Design review: a three-helix-style minibinder against a bacterial YbjN domain-containing protein

The target is a YbjN domain-containing protein from bacteria, and the chain modelled here may be only one domain of it. Target sequence: MLTFQRRVLIIVMNRFSRGESLMRGGKTLLGLFEDFLREQNWEWERVEGHNALRFAFKGDNGSWLCFVAAREEENQIVFYSVLEENVPEHKRIAMAELLTRANYGLVFGNFEMDFEDGELRFKTSLDGGDGEISPESIKPLLFGNILVMDKYLPGVHSLLHTDIAPKDALKLVETDENNEY
The binder is a 67-residue helical minibinder. Starting sequence: MKILRDILEVLQEGISPEAMDLLYEIVSFYQQQFNKGKADKKIIRKIVQLVRDGDLDEAQKLLDKNR

This is the structural model for those sequences.
Amino acid sequence: MLTFQRRVLIIVMNRFSRGESLMRGGKTLLGLFEDFLREQNWEWERVEGHNALRFAFKGDNGSWLCFVAAREEENQIVFYSVLEENVPEHKRIAMAELLTRANYGLVFGNFEMDFEDGELRFKTSLDGGDGEISPESIKPLLFGNILVMDKYLPGVHSLLHTDIAPKDALKLVETDENNEY
Amino acid sequence: MKILRDILEVLQEGISPEAMDLLYEIVSFYQQQFNKGKADKKIIRKIVQLVRDGDLDEAQKLLDKNR
């Protein structure tokens, strides 16, 4: 029987190809990301059977698992911050409203939720097209993800654990800034 | 006290690439310290405020001193 985190990982990885790596100055996209994590002195694990990494992040508002999946032949890399608990079925419609409202206005990345199992995640991604993805692109892909995930966690948690309405859950996140007008 | 929230706010104010890179280093440092149970939030807030004030050389020095 798979745990929630392992089941989520299997679904994500099955959507990405298992292509062999192409030489790009001797470094794969996944290797580029590993080099960055090594420079940060962060620990990570390769995901067996997949071209992917996982590691934990501890923010101010909670902890969660991060996943990096690389599609080497397509020149694409995706970063996920995954909520540690599933959204229960009876909360999914309200959560979809919260996530849609949170997404509106984000320049980079978006929240996603699987309606079948309640997995919630924040996704950032990079498509290099015909060009070369530089090491400098790793920073906004990672930091632009984890910082936004941490910001919205209190709103997500309040909706999960109370009867708060989605708009009010969002206000908890936005009114804490004190930078109005 | 919301250190990561403060960092995100500074990033969203349209700062220089040099300041952005320094804020990313601060997030990484904060994560390293947090994982070790050693996070000194007072010093990290001071470094973030130096970046906000545009004192990037001093922010870098203080960060390096505390690595």
């Amino acid at each position: 029987m798979l745990t929630f985190q392992r089941r989520v990982l299997i679904i994500v990885m099955n959507r990405f190809s298992r292509g062999e790596s192409l030489m790009r100055g001797g470094k794969t996209l996944l290797g580029l990301f590993e080099d960055f994590l090594r420079e940060q002195n962060w620990e990570w694990e390769r995901v067996e059977g997949h071209n992917a990494l996982r590691f934990a992040f501890k923010g101010d508002n909670g902890s969660w698992l991060c996943f990096v999946a690389a599609r080497e032949e397509e020149n694409q890399i995706v970063f996920y911050s995954v909520l540690e608990e599933n959204v229960p079925e009876h909360k999914r419609i309200a959560m979809a409203e919260l996530l849609t409202r949170a997404n509106y206005g984000l320049v980079f990345g978006n929240f996603e939720m699987d309606f079948e199992d309640g997995e919630l995640r924040f996704k950032t991604s990079l498509d290099g097209g015909d060009g070369e993805i530089s090491p400098e692109s790793i920073k906004p892909l990672l930091f632009g993800n984890i910082l936004v995930m941490d910001k919205y966690l209190p709103g997500v948690h309040s909706l999960l654990h109370t009867d708060i309405a989605p708009k009010d859950a969002l206000k908890l996140v936005e009114t804490d800034e004190n930078n109005e007008y | 006290m919301k250190i990561l929230r403060d960092i995100l706010e500074v990033l969203q104010e349209g700062i220089s690439p040099e300041a952005m890179d320094l804020l990313y280093e601060i997030v990484s440092f904060y994560q390293q310290q947090f994982n070790k149970g050693k996070a000194d939030k007072k010093i990290i807030r001071k470094i973030v405020q130096l970046v906000r004030d545009g004192d990037l050389d001093e922010a870098q020095k203080l960060l390096d001193k505390n690595r």

The modelled site combines greasy and charged surface. The target's F57, F143, L147 and V148 supply the nonpolar part. Around them lie the polar Q40 and W42, the acids D60, E136 and D150, and the lysines K58, K139 and K151. The starting binder met this surface mostly with its first two helices. On helix 1, L4 sat among the target's F57, G59, D60, L147 and D150, and L8 lay against L147, V148 and K151. On helix 2, D21 formed a salt bridge with K139, Y24 and V27 covered F143, S28 and Q32 reached Q40, Q31 reached K58, and Y30 hydrogen-bonded to D60.

Nothing here was measured in a lab: the structures are computed, and each effect was called from how a structure prediction model scored the interface. Each variant was built on the best design so far, called the reference, and replaced it only if predicted to be better.

The complex between the target and the Q32N + F34R variant was predicted to bind more tightly than the reference, so both swaps were carried forward. N32 kept the side-chain hydrogen bond to the backbone of the target's Q40. At 34, phenylalanine had only rested on K58. Arginine kept that contact, hydrogen-bonded to the backbone of K58 and G59, and formed a salt bridge with D60. The added polar contacts may have helped, but the two swaps were not separated.

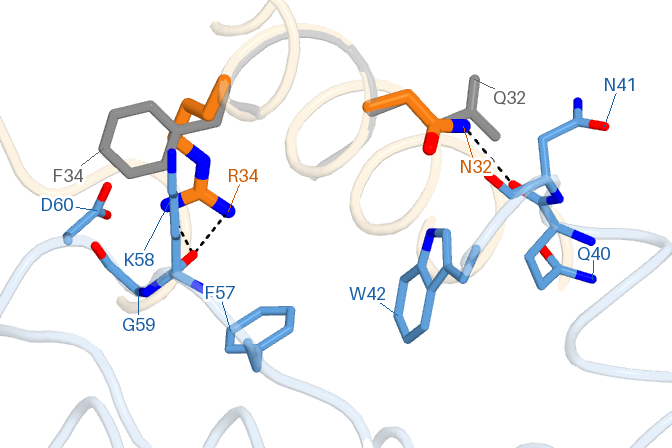
Binder swaps F34R and Q32N beside target residues Q40, W42, F57, K58, G59 and D60, with old side chains gray, new ones orange and the target's residues blue. The close-ups each come from a single predicted structure, whose polar contacts are dashed; a bond that most other predictions lack is treated as absent in the text.

With the new reference as the baseline, L4M + D21F + S28E + N32Y was predicted to lower affinity for the target by a large margin, and the reference stayed. M4 kept all of leucine's neighbors and added I146. F21 gave up the salt bridge with the target's K139, though E28 made a new one to the same lysine. Y32 lost the hydrogen bond to Q40. The lost polar contacts at 21 and 32 are a plausible cause, but four swaps came together.

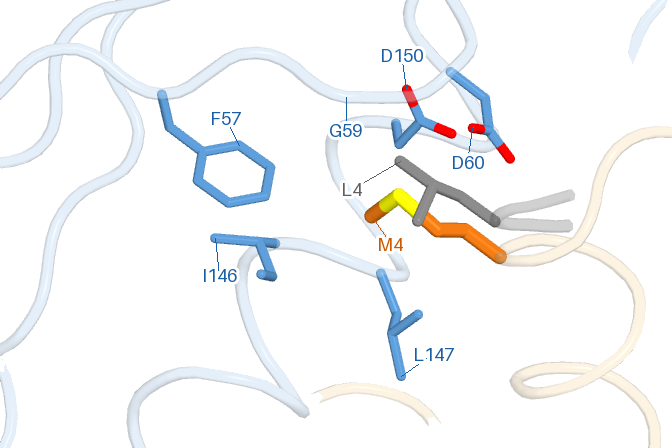
Binder swap L4M beside target residues F57, G59, D60, I146, L147 and D150.

Model output for L11F + V27R: severely impaired predicted binding to the target, so neither swap was kept. In the reference, L11 came only loosely near the target's L147, while V27 sat against F57 and F143. The model could not place either replacement with confidence, so there are no new contacts to read. A likely problem is arginine's charge, which suits a patch lined by two phenylalanines poorly.

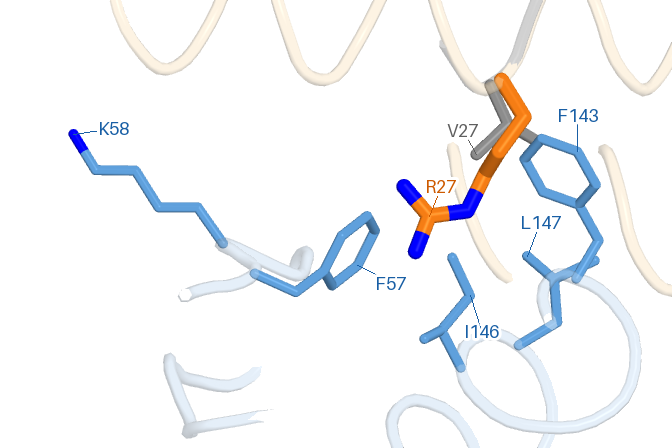
Binder swap V27R, laid onto the earlier design's pose, beside target residues F57, K58, F143, I146 and L147.

N32Q + R34K in the binder: predicted to be on par with the reference, which was left unchanged. Q32 made the same hydrogen bond to the backbone of the target's Q40 as N32 had. K34 stayed against K58 and hydrogen-bonded to its backbone, but lost the bond to G59 and the salt bridge with D60. That salt bridge therefore may not be essential, unless the glutamine made up for its loss.

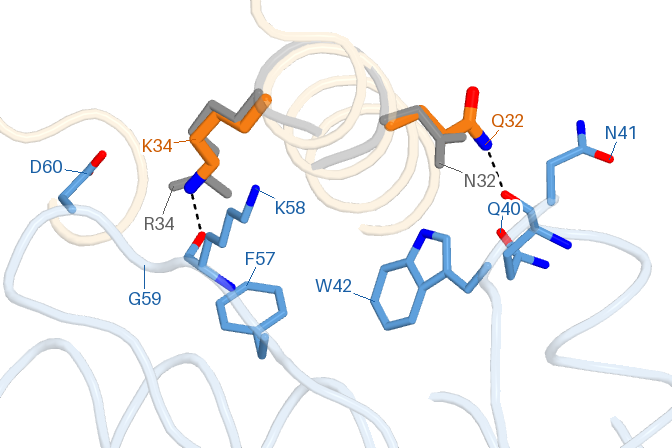
Binder swaps R34K and N32Q beside target residues Q40, W42, F57, K58, G59 and D60.

The complex between the target and the I3V + L4I variant was predicted to bind far less tightly than the reference, and the swaps were dropped. Both residues kept their backbone hydrogen bonds to the target's D60, and I4 touched the same five residues as L4. The contacts do not explain so large a predicted loss. Isoleucine is branched closer to the backbone than leucine, so a difference in shape is possible, but the model does not show it directly.

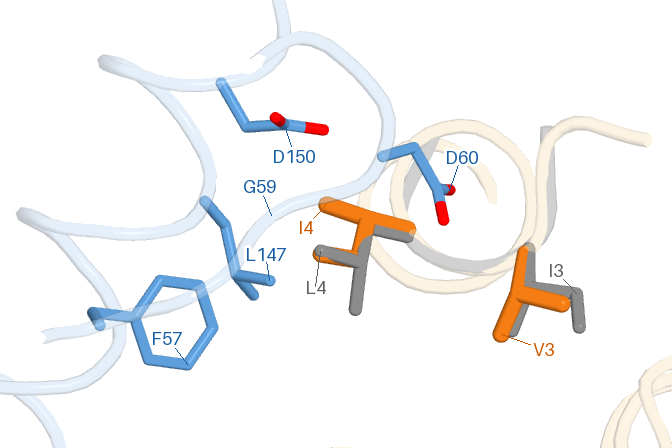
Binder swaps L4I and I3V beside target residues F57, G59, D60, L147 and D150.

With the reference as the baseline, V27K + Q31S + N32Q + R34L was predicted to lower affinity for the target greatly, so the reference held. V27 had covered the target's F57 and F143, Q31 had lain on W42 and F57 while bonding to the backbone of K58, and N32 and R34 had made the contacts already described. None of the four new side chains could be placed reliably. Lysine at 27, like arginine before it, would put a positive charge against a greasy patch, which is a reasonable suspect but not an isolated one.

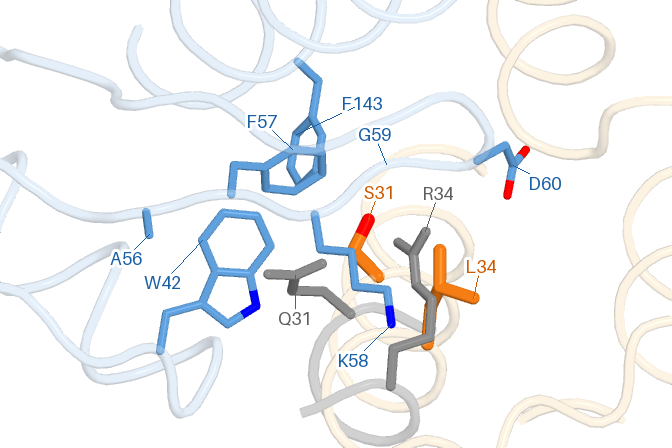
Binder swaps Q31S and R34L beside target residues W42, F57, K58, G59, D60 and F143.

Model output for I3P + R34L: improved predicted binding to the target, and this variant became the reference. P3 lost the backbone hydrogen bond to the target's D60, as expected of a residue with no backbone N–H to offer. L34 gave up arginine's salt bridge with D60 but lay on K58 and G59, with a backbone hydrogen bond to K58. The binder's K2 also came to rest on N61. Proline is often well tolerated at the start of a helix, which may have helped here, though R34L could equally be responsible.

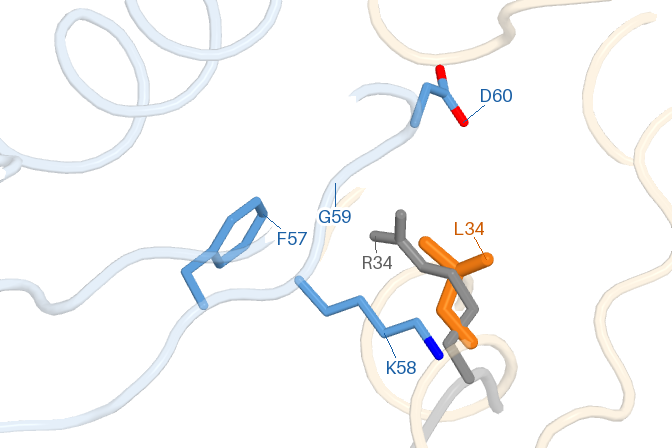
Binder swap R34L beside target residues F57, K58, G59 and D60.

P3I + N32Q in the binder: predicted to be a poorer binder than the reference, so P3 and N32 remained. I3 regained the backbone hydrogen bond to the target's D60, and Q32 still bonded to the backbone of Q40, while K2 no longer rested on N61. A regained hydrogen bond thus came with a lower prediction. This fits a preference for proline at 3, perhaps because it stiffens the chain, but the glutamine swap keeps that from being proven.

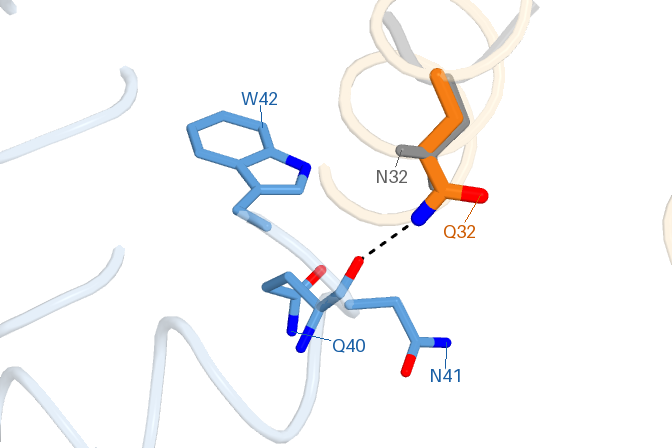
Binder swap N32Q beside target residues Q40, N41 and W42.

The complex between the target and the M1I + P3H + L4F + Y30K variant was predicted to bind much less tightly than the reference, which stayed in place. F4 kept every partner L4 had, and H3 gained a backbone hydrogen bond to the target's D60. K30 exchanged tyrosine's hydrogen bond and packing on D60 for a salt bridge. K2 lost its contact with N61, and L34 its contact with G59. Losing the aromatic ring at 30 may have cost more than the new charge pair returned, though any of the four swaps could be to blame.

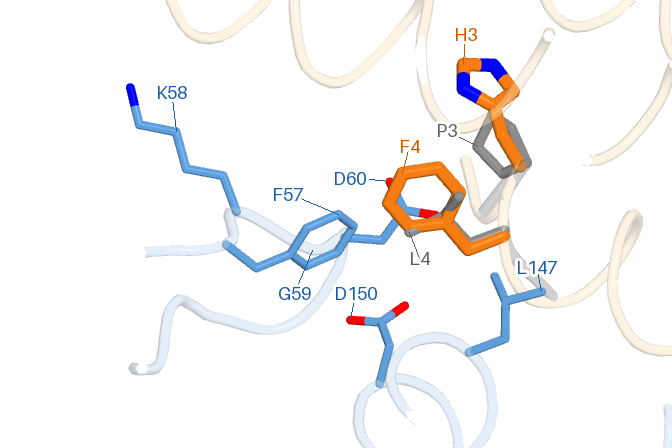
Binder swaps L4F and P3H beside target residues F57, K58, G59, D60, L147 and D150.

With the reference as the baseline, L8W + S28L was predicted to lower affinity for the target by a wide margin, and neither swap was retained. W8 still met the target's L147 and K151 but lost V148. L28 gained contact with W42 and F143 but lost serine's hydrogen bond to Q40, and the neighboring N32 lost its own bond to Q40 as well. Tryptophan is much larger than leucine and may not fit the same space.

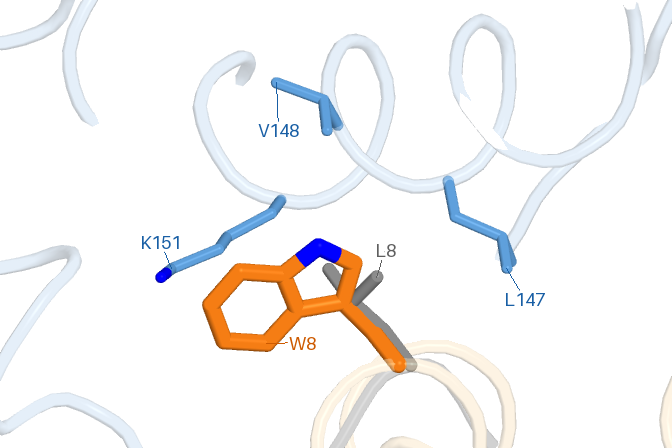
Binder swap L8W beside target residues L147, V148 and K151.

Model output for D6F + A19G + Q31S + E58A: improved predicted binding to the target, so all four swaps entered the reference. Positions 6, 19 and 58 had no steady contact with the target before or after. S31 kept the hydrogen bond to the backbone of the target's K58 and the contact with F57, but no longer touched W42. N32 gained a hydrogen bond to W42, and K2 lost its packing on N61. The contacts do not show which swap produced the gain, and effects within the binder itself are possible.

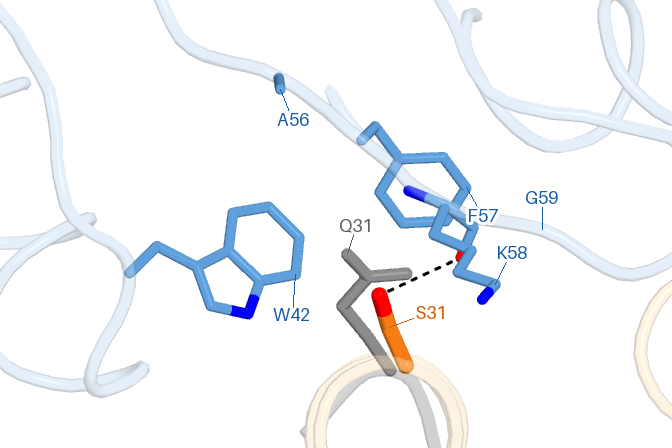
Binder swap Q31S beside target residues W42, F57, K58 and G59.

L4V + Y30I in the binder: predicted to be a far poorer binder than the reference, which was kept. L4 had been in contact with the target's F57, G59, D60, L147 and D150, and Y30 had hydrogen-bonded to D60. The model gave no reliable position for either new residue. Isoleucine cannot make a side-chain hydrogen bond, so the link from position 30 to D60 would be lost, while valine is smaller than leucine. Either could contribute.

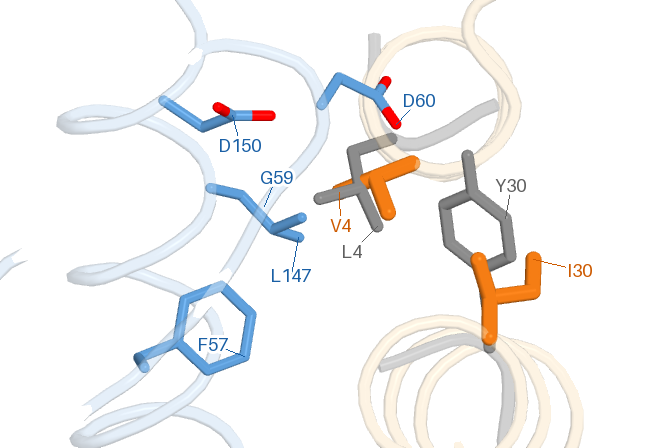
Binder swaps L4V and Y30I beside target residues F57, G59, D60, L147 and D150.

The complex between the target and the L4V + Y24E variant was predicted to bind far less tightly than the reference, and the design was not changed. Y24 had lain across the target's K139, P140 and F143. Again, neither new side chain was placed with confidence. Glutamate might have paired with K139, but it offers no aromatic surface to P140 and F143. The shorter valine at 4 is an equally fair suspect.

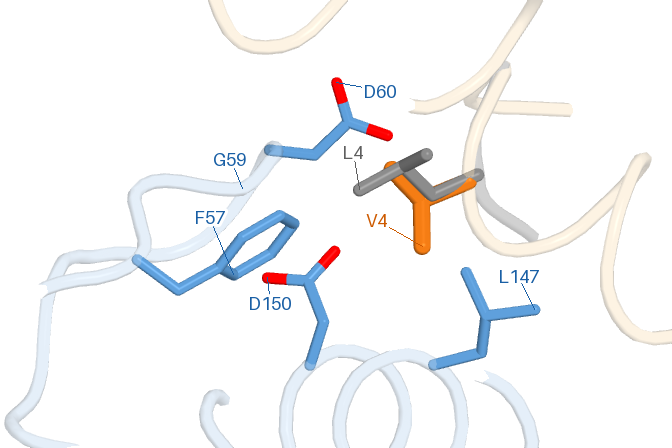
Binder swap L4V beside target residues F57, G59, D60, L147 and D150.

With the reference as the baseline, L4Y + Y24F + N35Q + K41I was predicted to lower affinity for the target severely, so the reference stood. Y4 kept all of leucine's partners. F24 left the target's K139 and P140, kept F143, and turned up against F36, Q40, W42 and L142. R5 gained a salt bridge with D176, while V27 lost L147 and N32 lost its bond to W42. Tyrosine's extra bulk at 4 may have disturbed the fit, but the contacts do not single it out.

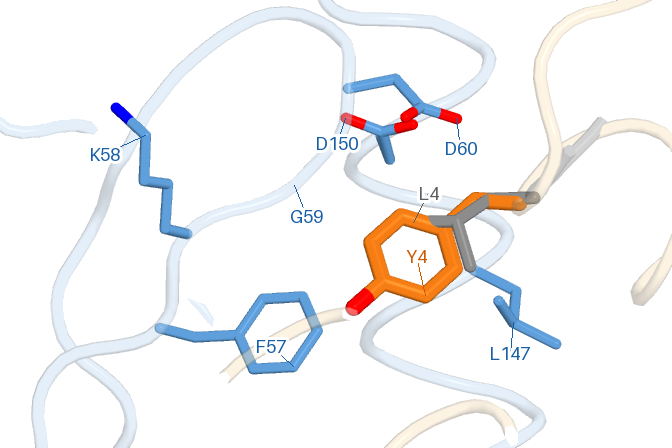
Binder swap L4Y beside target residues F57, G59, D60, L147 and D150.

Model output for K2L + R5Q + N32H + N35K: predicted binding to the target essentially unaltered, and the reference was retained. L2 kept its place on the target's D60 but lost the hydrogen bond to N61. Q5 gave up arginine's contact with K151 and its hydrogen bond to the backbone of V173. H32 bonded to the backbone of Q40 and N41 and lay on W42, and K35 settled on K58. Since R5 and K151 are both positive, removing that repulsion may have offset the lost contacts.

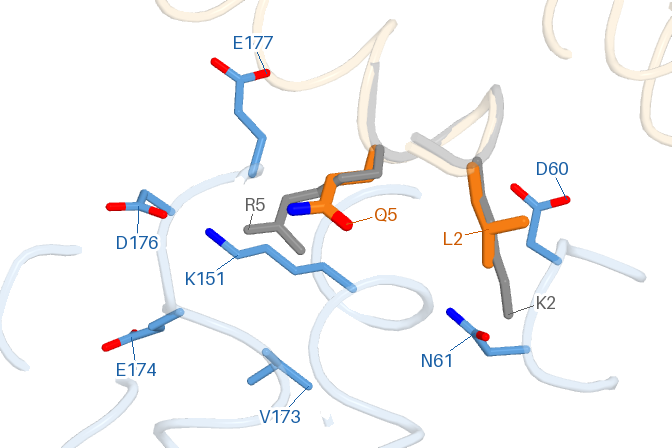
Binder swaps R5Q and K2L beside target residues D60, N61, K151, V173, D176 and E177.

K2P + Y24F + Y30L + S31N in the binder: predicted to be a much poorer binder than the reference, so none of the swaps was adopted. P2 lost the hydrogen bond to the target's N61. F24 kept K139 and F143 but not P140. L30 lost tyrosine's hydrogen bond to D60 and nearly all contact with it, whereas N31 gained a hydrogen bond to W42 and K41 a salt bridge with D60. These gains did not rescue the prediction. The loss at 30 is a likely contributor, though not a proven one.

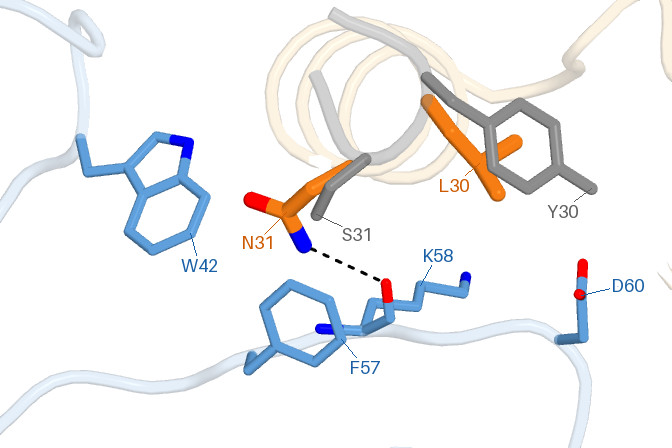
Binder swaps S31N and Y30L beside target residues W42, F57, K58 and D60.

The best design overall was the reference left by D6F + A19G + Q31S + E58A. It differs from the starting binder by I3P, D6F, A19G, Q31S, Q32N, F34L and E58A, and is predicted to bind far better than the start. Final sequence: MKPLRFILEVLQEGISPEGMDLLYEIVSFYSNQLNKGKADKKIIRKIVQLVRDGDLDAAQKLLDKNR

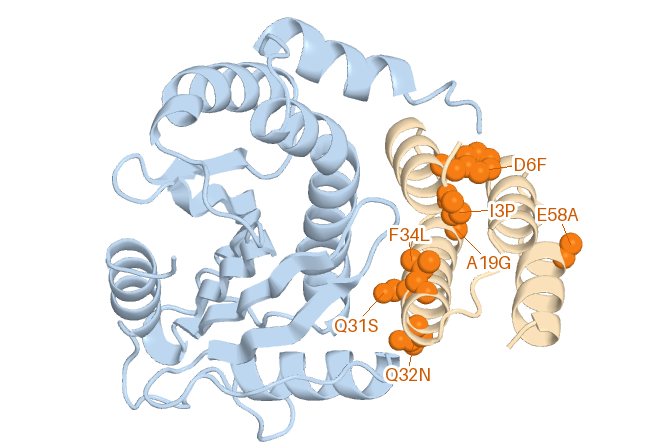
The whole final complex, with the target in pale blue, the binder in pale orange and the side chains that differ from the start as orange spheres.

What this target wants, as far as the predictions go, is a greasy core with well-placed polar contacts around it. They favor leucine at binder position 4, against the target's F57, G59, L147 and the acids D60 and D150. Methionine, isoleucine, phenylalanine, valine and tyrosine all appeared there only in variants predicted to be far worse, often with the contacts intact, though never alone. They also favor leucine at 8, facing L147, V148 and K151, where the only alternative tried was tryptophan.

On helix 2, the predictions favor an uncharged, compact valine at 27 near F143 and L147, and tyrosine at 24 across K139, P140 and F143. Tyrosine also looks best at 30, where it can both touch D60 and hydrogen-bond to it; lysine, isoleucine and leucine all came with large predicted losses. Aspartate at 21 pairs with K139, and a small serine at 28 bonds to Q40. Each of these rests on variants with several swaps, so the evidence is suggestive.

Other positions look more forgiving. Position 32 seems to want a polar side chain that reaches the backbone of Q40: asparagine, glutamine and histidine all did so. Position 34 accepted arginine, lysine or leucine against K58, so a salt bridge to D60 there appears optional. Serine at 31 can hold the backbone of K58, and proline at 3 looks favorable. The things to avoid are charge at 27, loss of the tyrosine at 30, and changes to the leucine at 4. A new contact is no guarantee either, since several variants gained one and were still predicted to be worse.